# Editing a nanobody against ribosomal RNA small subunit methyltransferase E

The starting design was a nanobody (VHH) of 112 residues, modelled against ribosomal RNA small subunit methyltransferase E from Profftella. Everything said here about structures and binding comes from computational prediction, not from measurement.

Target sequence: MLRFYYPIPFIIGQYLYLPDNIVNHLNVLHIKYRNTIILFNGFGGEYIAKLISIKKKILIKISSFSSSEMELPYTIILIQALPENRKFNLIIEKSVELGVKIIQPITTNRCVQLNNERITKKRIRWKNIIISATEQSGRNILPILAPNISFNNWLISKIFCKRILLSPRGKQKLSHWANNNQYTQKVELLIGPEGGFTEKEENLASKYGVIILSLGRRILRTETASLVALAILNGAWGEM

Starting nanobody: EVQLVESGGGLVQAGGSLRLSCVASGIDISISDFAWYRQPPGNERDWVATIFNDFTYYADSVKGRFTVSRDNAKNTLYLQMNSLEPEDTATYYCWDLWYGIWGQGTLVTVSS

Modelled complex:
Amino acid sequence: MLRFYYPIPFIIGQYLYLPDNIVNHLNVLHIKYRNTIILFNGFGGEYIAKLISIKKKILIKISSFSSSEMELPYTIILIQALPENRKFNLIIEKSVELGVKIIQPITTNRCVQLNNERITKKRIRWKNIIISATEQSGRNILPILAPNISFNNWLISKIFCKRILLSPRGKQKLSHWANNNQYTQKVELLIGPEGGFTEKEENLASKYGVIILSLGRRILRTETASLVALAILNGAWGEM
Amino acid sequence: EVQLVESGGGLVQAGGSLRLSCVASGIDISISDFAWYRQPPGNERDWVATIFNDFTYYADSVKGRFTVSRDNAKNTLYLQMNSLEPEDTATYYCWDLWYGIWGQGTLVTVSS
């Protein structure tokens, strides 16, 4: 069943016309073989809507509500150093599928330097990827795309949760740590850019209590590292 | 420390106009999406308008009379309210769709 994010409240029994962006998407998918769609507004739960008229405008009726959710029972915050090119698009898309709650871009020493204007334009695309991945994965709550911050500002933030930095220099594997920490409720998972973290950054992170862990013997690309790390946590904690 | 602060409310006679402002701090409004809600005295909050990816959506009761917009340079959202009716009397709130944060509200009273 096709799923669309529509950021307005719904009332069961309500008739409404779909907005142009959803109509355009439905027209591309040739929806005429379906009687229903799912709408969610990000407030939790989802609504089943009947397609009443499929013409120039599409009229629907809100028929029912389901309060079920696909959210992880723990919170993973992906702290992603901005990678080169369009790699962040893939990381966002797949981390949403893996149940991430918050995606926090950061700028580290070895990141490609982007000015604020470039970041602002990319964020429009990143939000749309989150929406599409949320629609496709069956989630009813959009993951948060936090504003970009510096590595140092992330370190000094007053968040009381487990904080993990992934590095080839980590003495313990993430999988081992996760198996020994089964009741973790919230974790920040820090992934470096293509060039990794400097030793100075890792030492500073360690001084702030960040746990330095590894993902095995082979060097992984940043997008691979992020997805593998999420999969390992979900596997260890019973969601995969 | 994301904050939204509404202003511009007050007393206006029926048929008049007001422009409400919602000033954001701790976020850049160009990277987020927002809604306006209102709470009439003794009632629940009602949806008024949404601005999302530069698309605008309006409740039927305000369509054609209210306009939502943003000024990224001033980090401010606006709700232009025209042809006000006594039924528009309410405390008006702005709301960030991504962070789930409400402003403190600004009272609009429309006298007959």

Residues are numbered sequentially along each chain, not by an antibody scheme.

The nanobody sat across two regions of the target. Near the target's N-terminus, CDR2 residues Phe52 and Tyr57 and framework Trp47 covered the stretch from Tyr5 to Pro9. Binder Thr50 hydrogen-bonded to the backbone of target Pro7, and Tyr57 to target Asn21.

The second region was a helix and the loop following it. There, Asp33 in CDR1 formed a salt bridge with target Lys127, while Trp98 and Tyr99 in CDR3 lay against nonpolar target residues including Ile130, Leu142, Ile144 and Pro147.

Each mutant was made from, and compared with, the best design so far, called the baseline.

## 1. T50I and N53D

These two CDR2 edits were predicted to diminish binding. Isoleucine has no hydroxyl, so position 50 lost its hydrogen bond to the backbone of target Pro7 and touched Ile8 instead. Asn53 had hydrogen-bonded to target Asn128, whereas Asp53 only grazed Lys127. Binder Trp47, Tyr57 and Leu97 each lost a contact too.

Giving up two hydrogen bonds probably hurt, though the cost could not be divided between the edits. The starting design remained the baseline.

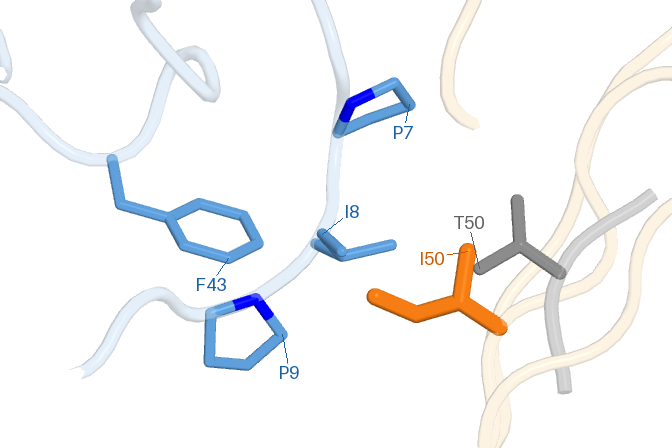
T50I beside target Pro7, Ile8, Pro9 and Phe43, with the old side chain gray, the new one orange and the target's residues blue. These views use one predicted model apiece and draw its polar contacts as dashes; some don't hold up in repeat predictions, and the text doesn't count them.

## 2. F52W and Y57F

With this pair of aromatic exchanges in CDR2, predicted affinity rose. Trp52 met the same target residues as the phenylalanine had: Tyr5, Pro7 and Ile131. Phe57 stayed against target Tyr6, Ile8 and Pro19 but, lacking a hydroxyl, gave up the hydrogen bond to Asn21.

No new partner appeared at either position. The larger indole may have covered this mostly nonpolar patch more fully, but neither edit was tested alone. Both entered the baseline.

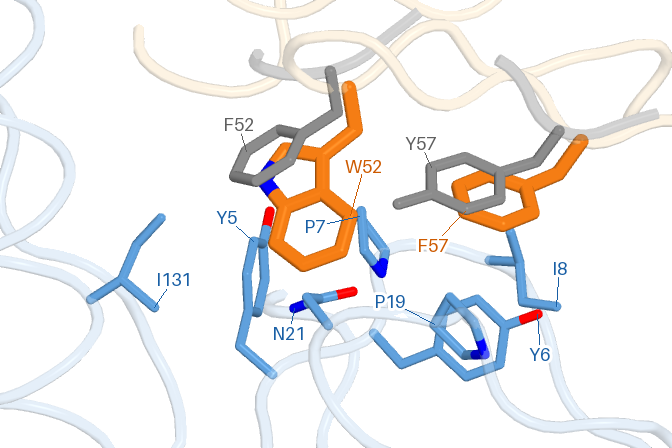
F52W and Y57F among target Tyr5, Tyr6, Pro7, Ile8, Pro19, Asn21 and Ile131.

## 3. S30E and I31V

The modelled interface improved when these neighbouring CDR1 residues changed together. Ser30 had hardly reached Thr120 on the target helix, and the longer glutamate rested against it. Val31, one carbon smaller than isoleucine, kept the contacts that Ile31 had been making with target Thr120 and Arg123.

The pair plausibly fitted the helix more closely, with more reach at one position and less bulk at the other. Both edits were carried forward.

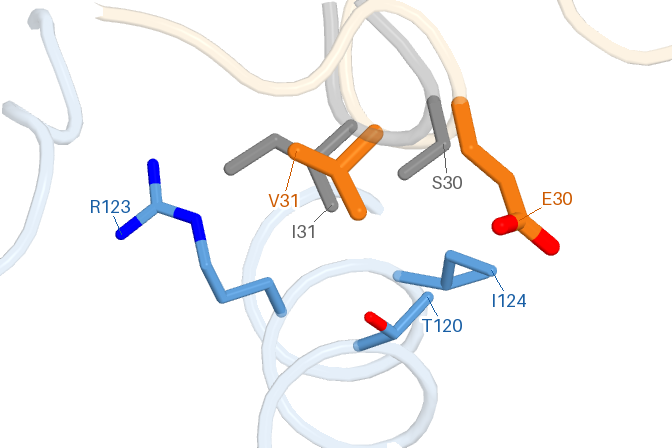
S30E and I31V next to target Thr120, Arg123 and Ile124.

## 4. W52Y and F55N

This CDR2 mutant was inferior by the score. In the baseline, Trp52 now touched target Tyr5, Pro7 and Asn21, and the smaller tyrosine kept only the first two. Phe55 had lain across target Pro19, Asp20 and Asn21, where asparagine found no consistent partner.

Binder Val2 and Val31 picked up contacts with target Pro147 and Ile124, respectively, but these apparently did not make up for the reduced aromatic surface. Neither edit was kept.

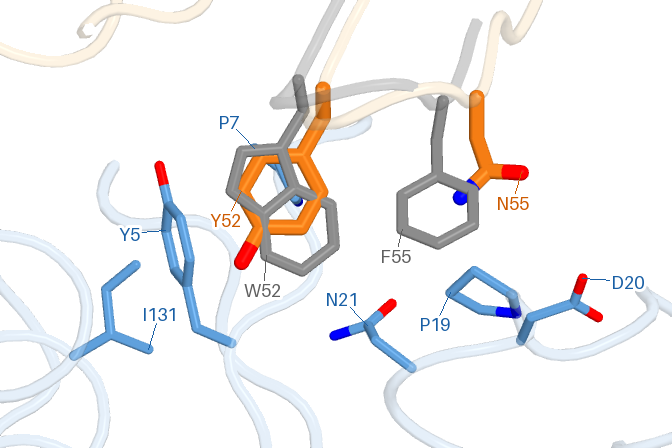
W52Y and F55N with target Tyr5, Pro7, Pro19, Asp20, Asn21 and Ile131.

## 5. V31N

The predicted effect of this single CDR1 edit was negative. Val31 had touched both Thr120 and Arg123 of the target, while asparagine retained only Arg123. Elsewhere, binder Thr50 came to rest against target Pro7.

Threonine and arginine are polar, but their carbon atoms offer surface to a small hydrophobic neighbour. An amide there probably paid for shedding water without gaining a hydrogen bond in return. Valine stayed.

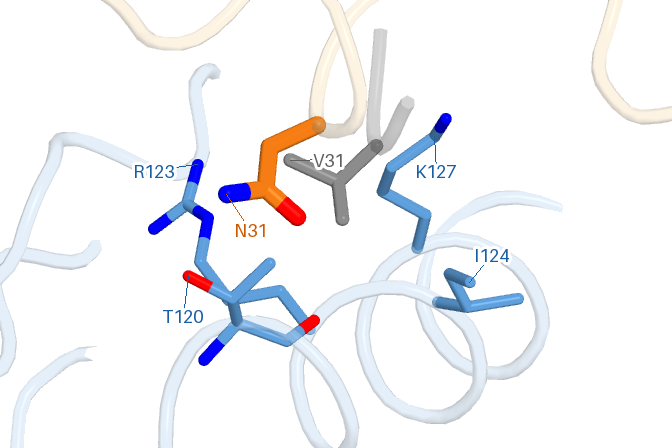
V31N facing target Thr120, Arg123, Ile124 and Lys127.

## 6. I27W and W52M

Predicted affinity fell sharply with these edits in CDR1 and CDR2. Despite its size, Trp27 only brushed target Pro147, as Ile27 had. Met52 kept target Tyr5 and Pro7 but lost Asn21, and binder Thr50 gained a contact with Pro7.

Such modest contact changes did not explain so large a drop. Flexible methionine may have been a poor substitute for a rigid, flat ring, or the bulk at position 27 may have strained CDR1. The baseline was unchanged.

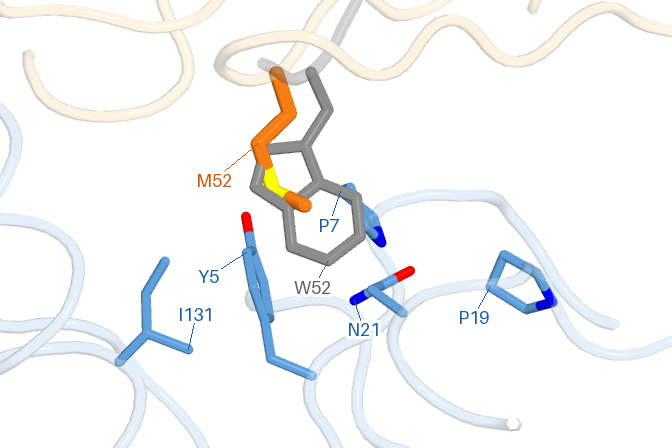
W52M near target Tyr5, Pro7, Pro19, Asn21 and Ile131.

## 7. T50S and Y99I

Combining these CDR2 and CDR3 edits made the modelled interface deteriorate badly. Ser50 preserved the hydrogen bond to the backbone of target Pro7. Tyr99, however, had stretched along target Ile144, Ala146 and Pro147 and hydrogen-bonded to the backbone of Leu145, and isoleucine reached only Pro147. Binder Leu97 also came away from target Pro7.

Y99I was the likelier cause, since a short aliphatic side chain supplies neither a ring nor a hydroxyl, but it was not isolated. Both edits were dropped.

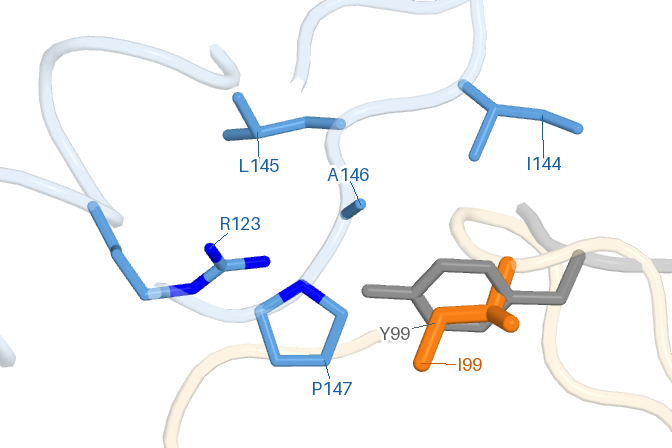
Y99I alongside target Arg123, Ile144, Leu145, Ala146 and Pro147.

## 8. F55L

This CDR2 edit left predicted binding about the same. Phe55 had covered target Pro19, Asp20 and Asn21, whereas leucine only skimmed Pro19 and Asn21. Meanwhile, binder Val31 gained target Ile124, and binder Thr50 gained target Ile8.

Either those gains offset the loss or the ring contributed less than its contacts suggested. The baseline kept Phe55.

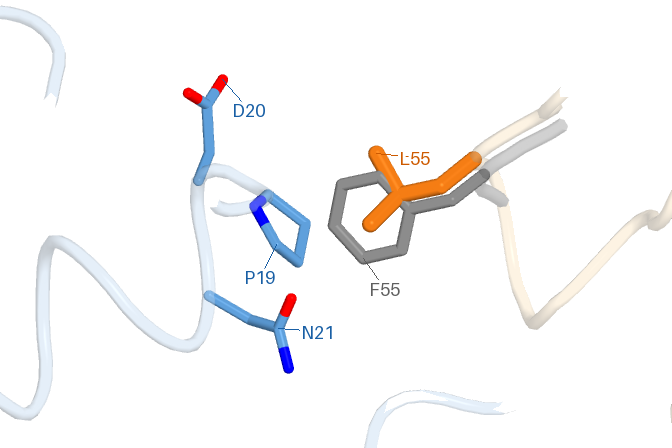
F55L opposite target Pro19, Asp20 and Asn21.

## 9. S32G

Removing this CDR1 side chain was predicted to diminish binding. Serine and glycine both lay at the fringe of target Lys127, so little changed directly. The differences appeared in the binder's neighbouring residues: Glu30 lost target Thr120, and Val31 lost Arg123 while gaining Ile124.

Glycine frees the backbone, and it may have let the loop shift along the helix. A residue with little contact of its own can still position others. Ser32 was retained.

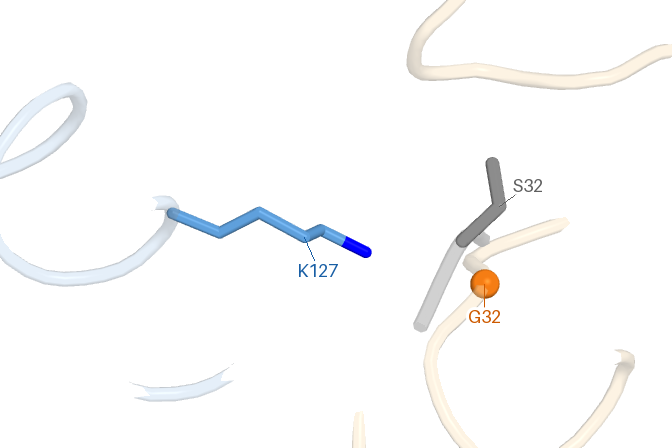
S32G close to target Lys127.

## 10. G100R

This CDR3 edit was predicted to boost binding. Gly100 had made no lasting contact, but arginine formed a hydrogen bond to the backbone of target Leu142. Binder Thr50 also gained a contact with target Ile8.

Arginine's long side chain ends in hydrogen-bond donors well suited to an exposed backbone carbonyl. It likely added an anchor on the target loop already held by binder Trp98 and Tyr99. This mutant became the baseline.

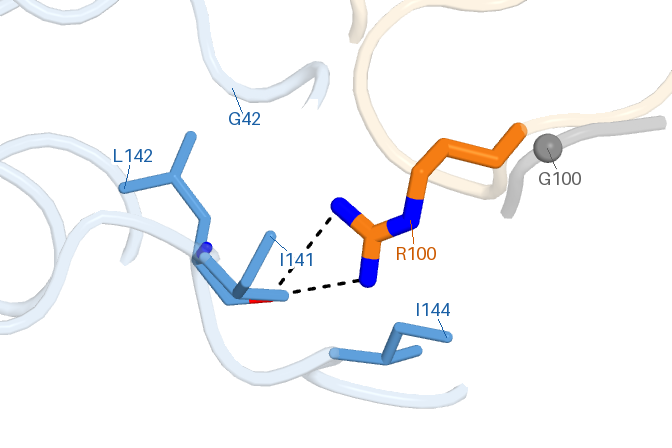
G100R with target Gly42, Ile141, Leu142 and Ile144.

## 11. D33Y and L97D

Edited at these CDR1 and CDR3 positions, the nanobody was far inferior by the score. It could no longer be placed reliably on the target, so its new contacts were unknown.

In the baseline, Asp33 had paired with target Lys127 and Leu97 had rested on target Pro7. Tyrosine cannot form that salt bridge, and aspartate brings a charge to a nonpolar contact. Either could have been damaging, and neither was carried forward.

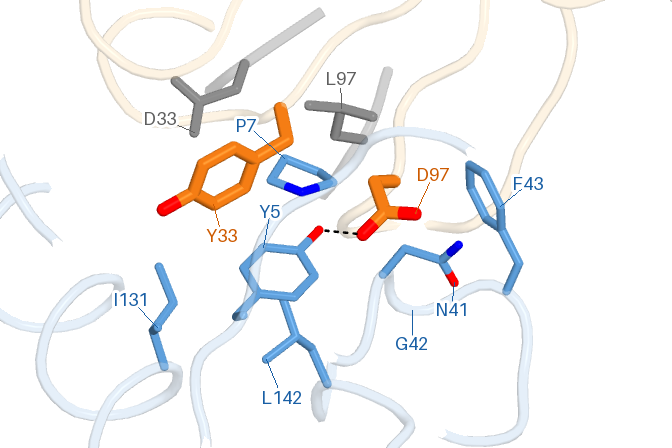
D33Y and L97D with target Tyr5, Pro7, Asn41, Gly42, Phe43, Ile131 and Leu142.

## 12. E30K

Reversing this CDR1 charge had an essentially neutral predicted effect. Glu30 had been touching target Thr120 and Ile124, and lysine kept Thr120.

Since opposite charges fared alike, any contribution here probably came from the carbon chain that both side chains offer. Glu30 remained.

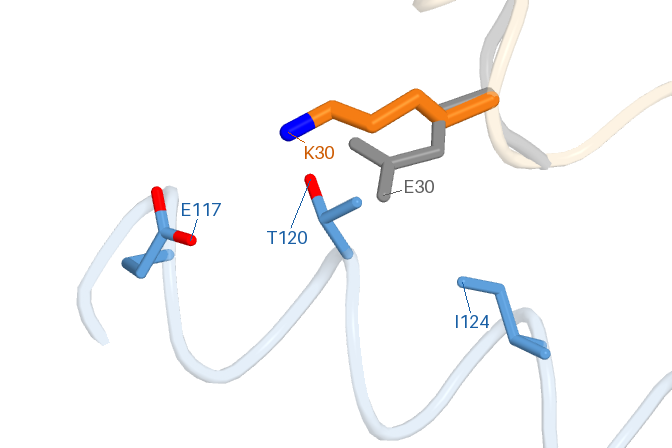
E30K beside target Glu117, Thr120 and Ile124.

## 13. F55Y

Predicted affinity held roughly steady when this CDR2 ring gained a hydroxyl. Tyr55 kept the contacts with target Pro19, Asp20 and Asn21 and added a hydrogen bond to the backbone of Asn21.

The new bond may simply have replaced one to water. With leucine also tolerated, position 55 appeared permissive. The baseline again kept phenylalanine.

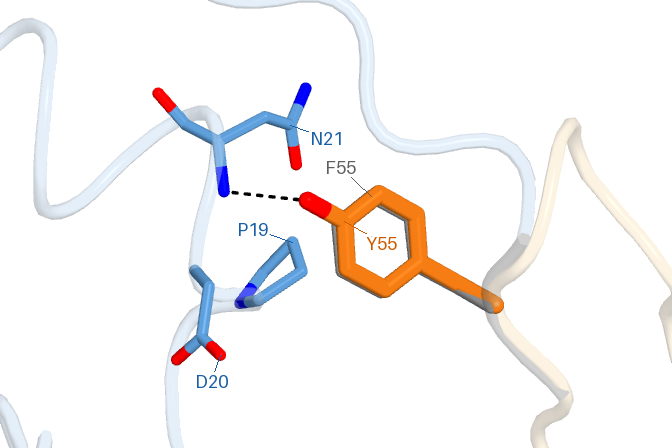
F55Y against target Pro19, Asp20 and Asn21.

## 14. D33R and Y99V

The predicted effect of these CDR1 and CDR3 edits was strongly negative, and no dependable binding pose emerged. Arginine put a positive charge where Asp33 had paired with the likewise positive target Lys127.

Tyr99 had by now been hydrogen-bonding to target Arg123 as well as to the Leu145 backbone, while lying along Ile144 and Pro147. Valine has neither the hydroxyl nor the reach for that role. Both losses were plausible causes, and the baseline stood.

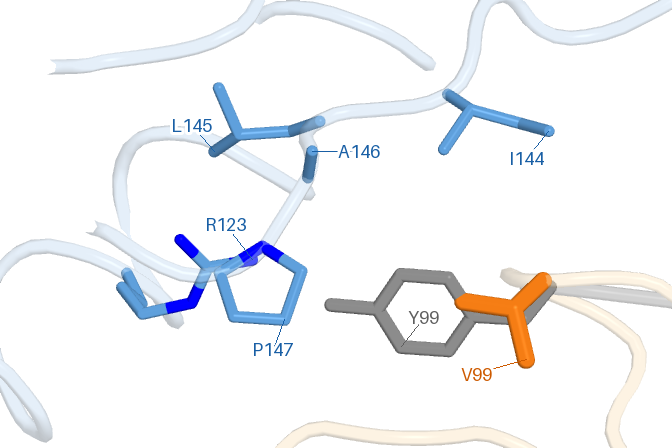
Y99V, laid onto the earlier design's pose, with target Arg123, Ile144, Leu145, Ala146 and Pro147.

## The final design

The best design overall was mutant 10, carrying S30E, I31V, F52W, Y57F and G100R. It was far superior to the start by the score, and its interface was predicted with confidence.

Final nanobody: EVQLVESGGGLVQAGGSLRLSCVASGIDIEVSDFAWYRQPPGNERDWVATIWNDFTFYADSVKGRFTVSRDNAKNTLYLQMNSLEPEDTATYYCWDLWYRIWGQGTLVTVSS

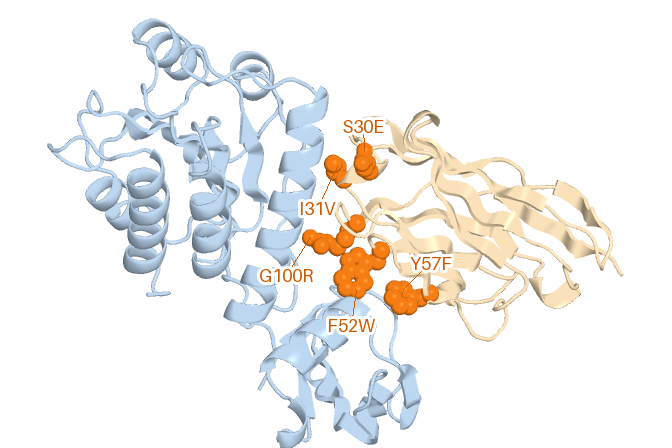
The whole final complex, with the target pale blue, the binder pale orange and the side chains that differ from the start as orange spheres.

## What this target wants from a binder

Over the target's Tyr5 to Pro9 stretch and Pro19, the predictions favored broad nonpolar side chains: binder Trp47, Trp52, Phe57 and Leu97. Along the target helix, they favored a small hydrophobic residue at binder position 31, serine over glycine at 32, and an acid at 33 opposite Lys127.

On the target loop from Leu142 to Pro147, they favored aromatic cover from binder Trp98 and Tyr99, with Tyr99 and Arg100 hydrogen-bonding to the backbone. Binder Trp47, Trp98 and Trp95, which met target Phe43, were never varied, so their importance was inferred from contacts alone. Position 30 accepted either charge, and position 55 accepted leucine, phenylalanine or tyrosine.

The predictions argued most directly against asparagine at 31 and glycine at 32. They also disfavored replacing Asp33, shrinking Trp52 or Tyr99, charging position 97 and removing the hydroxyl at 50, although each of those changes was seen only alongside another edit.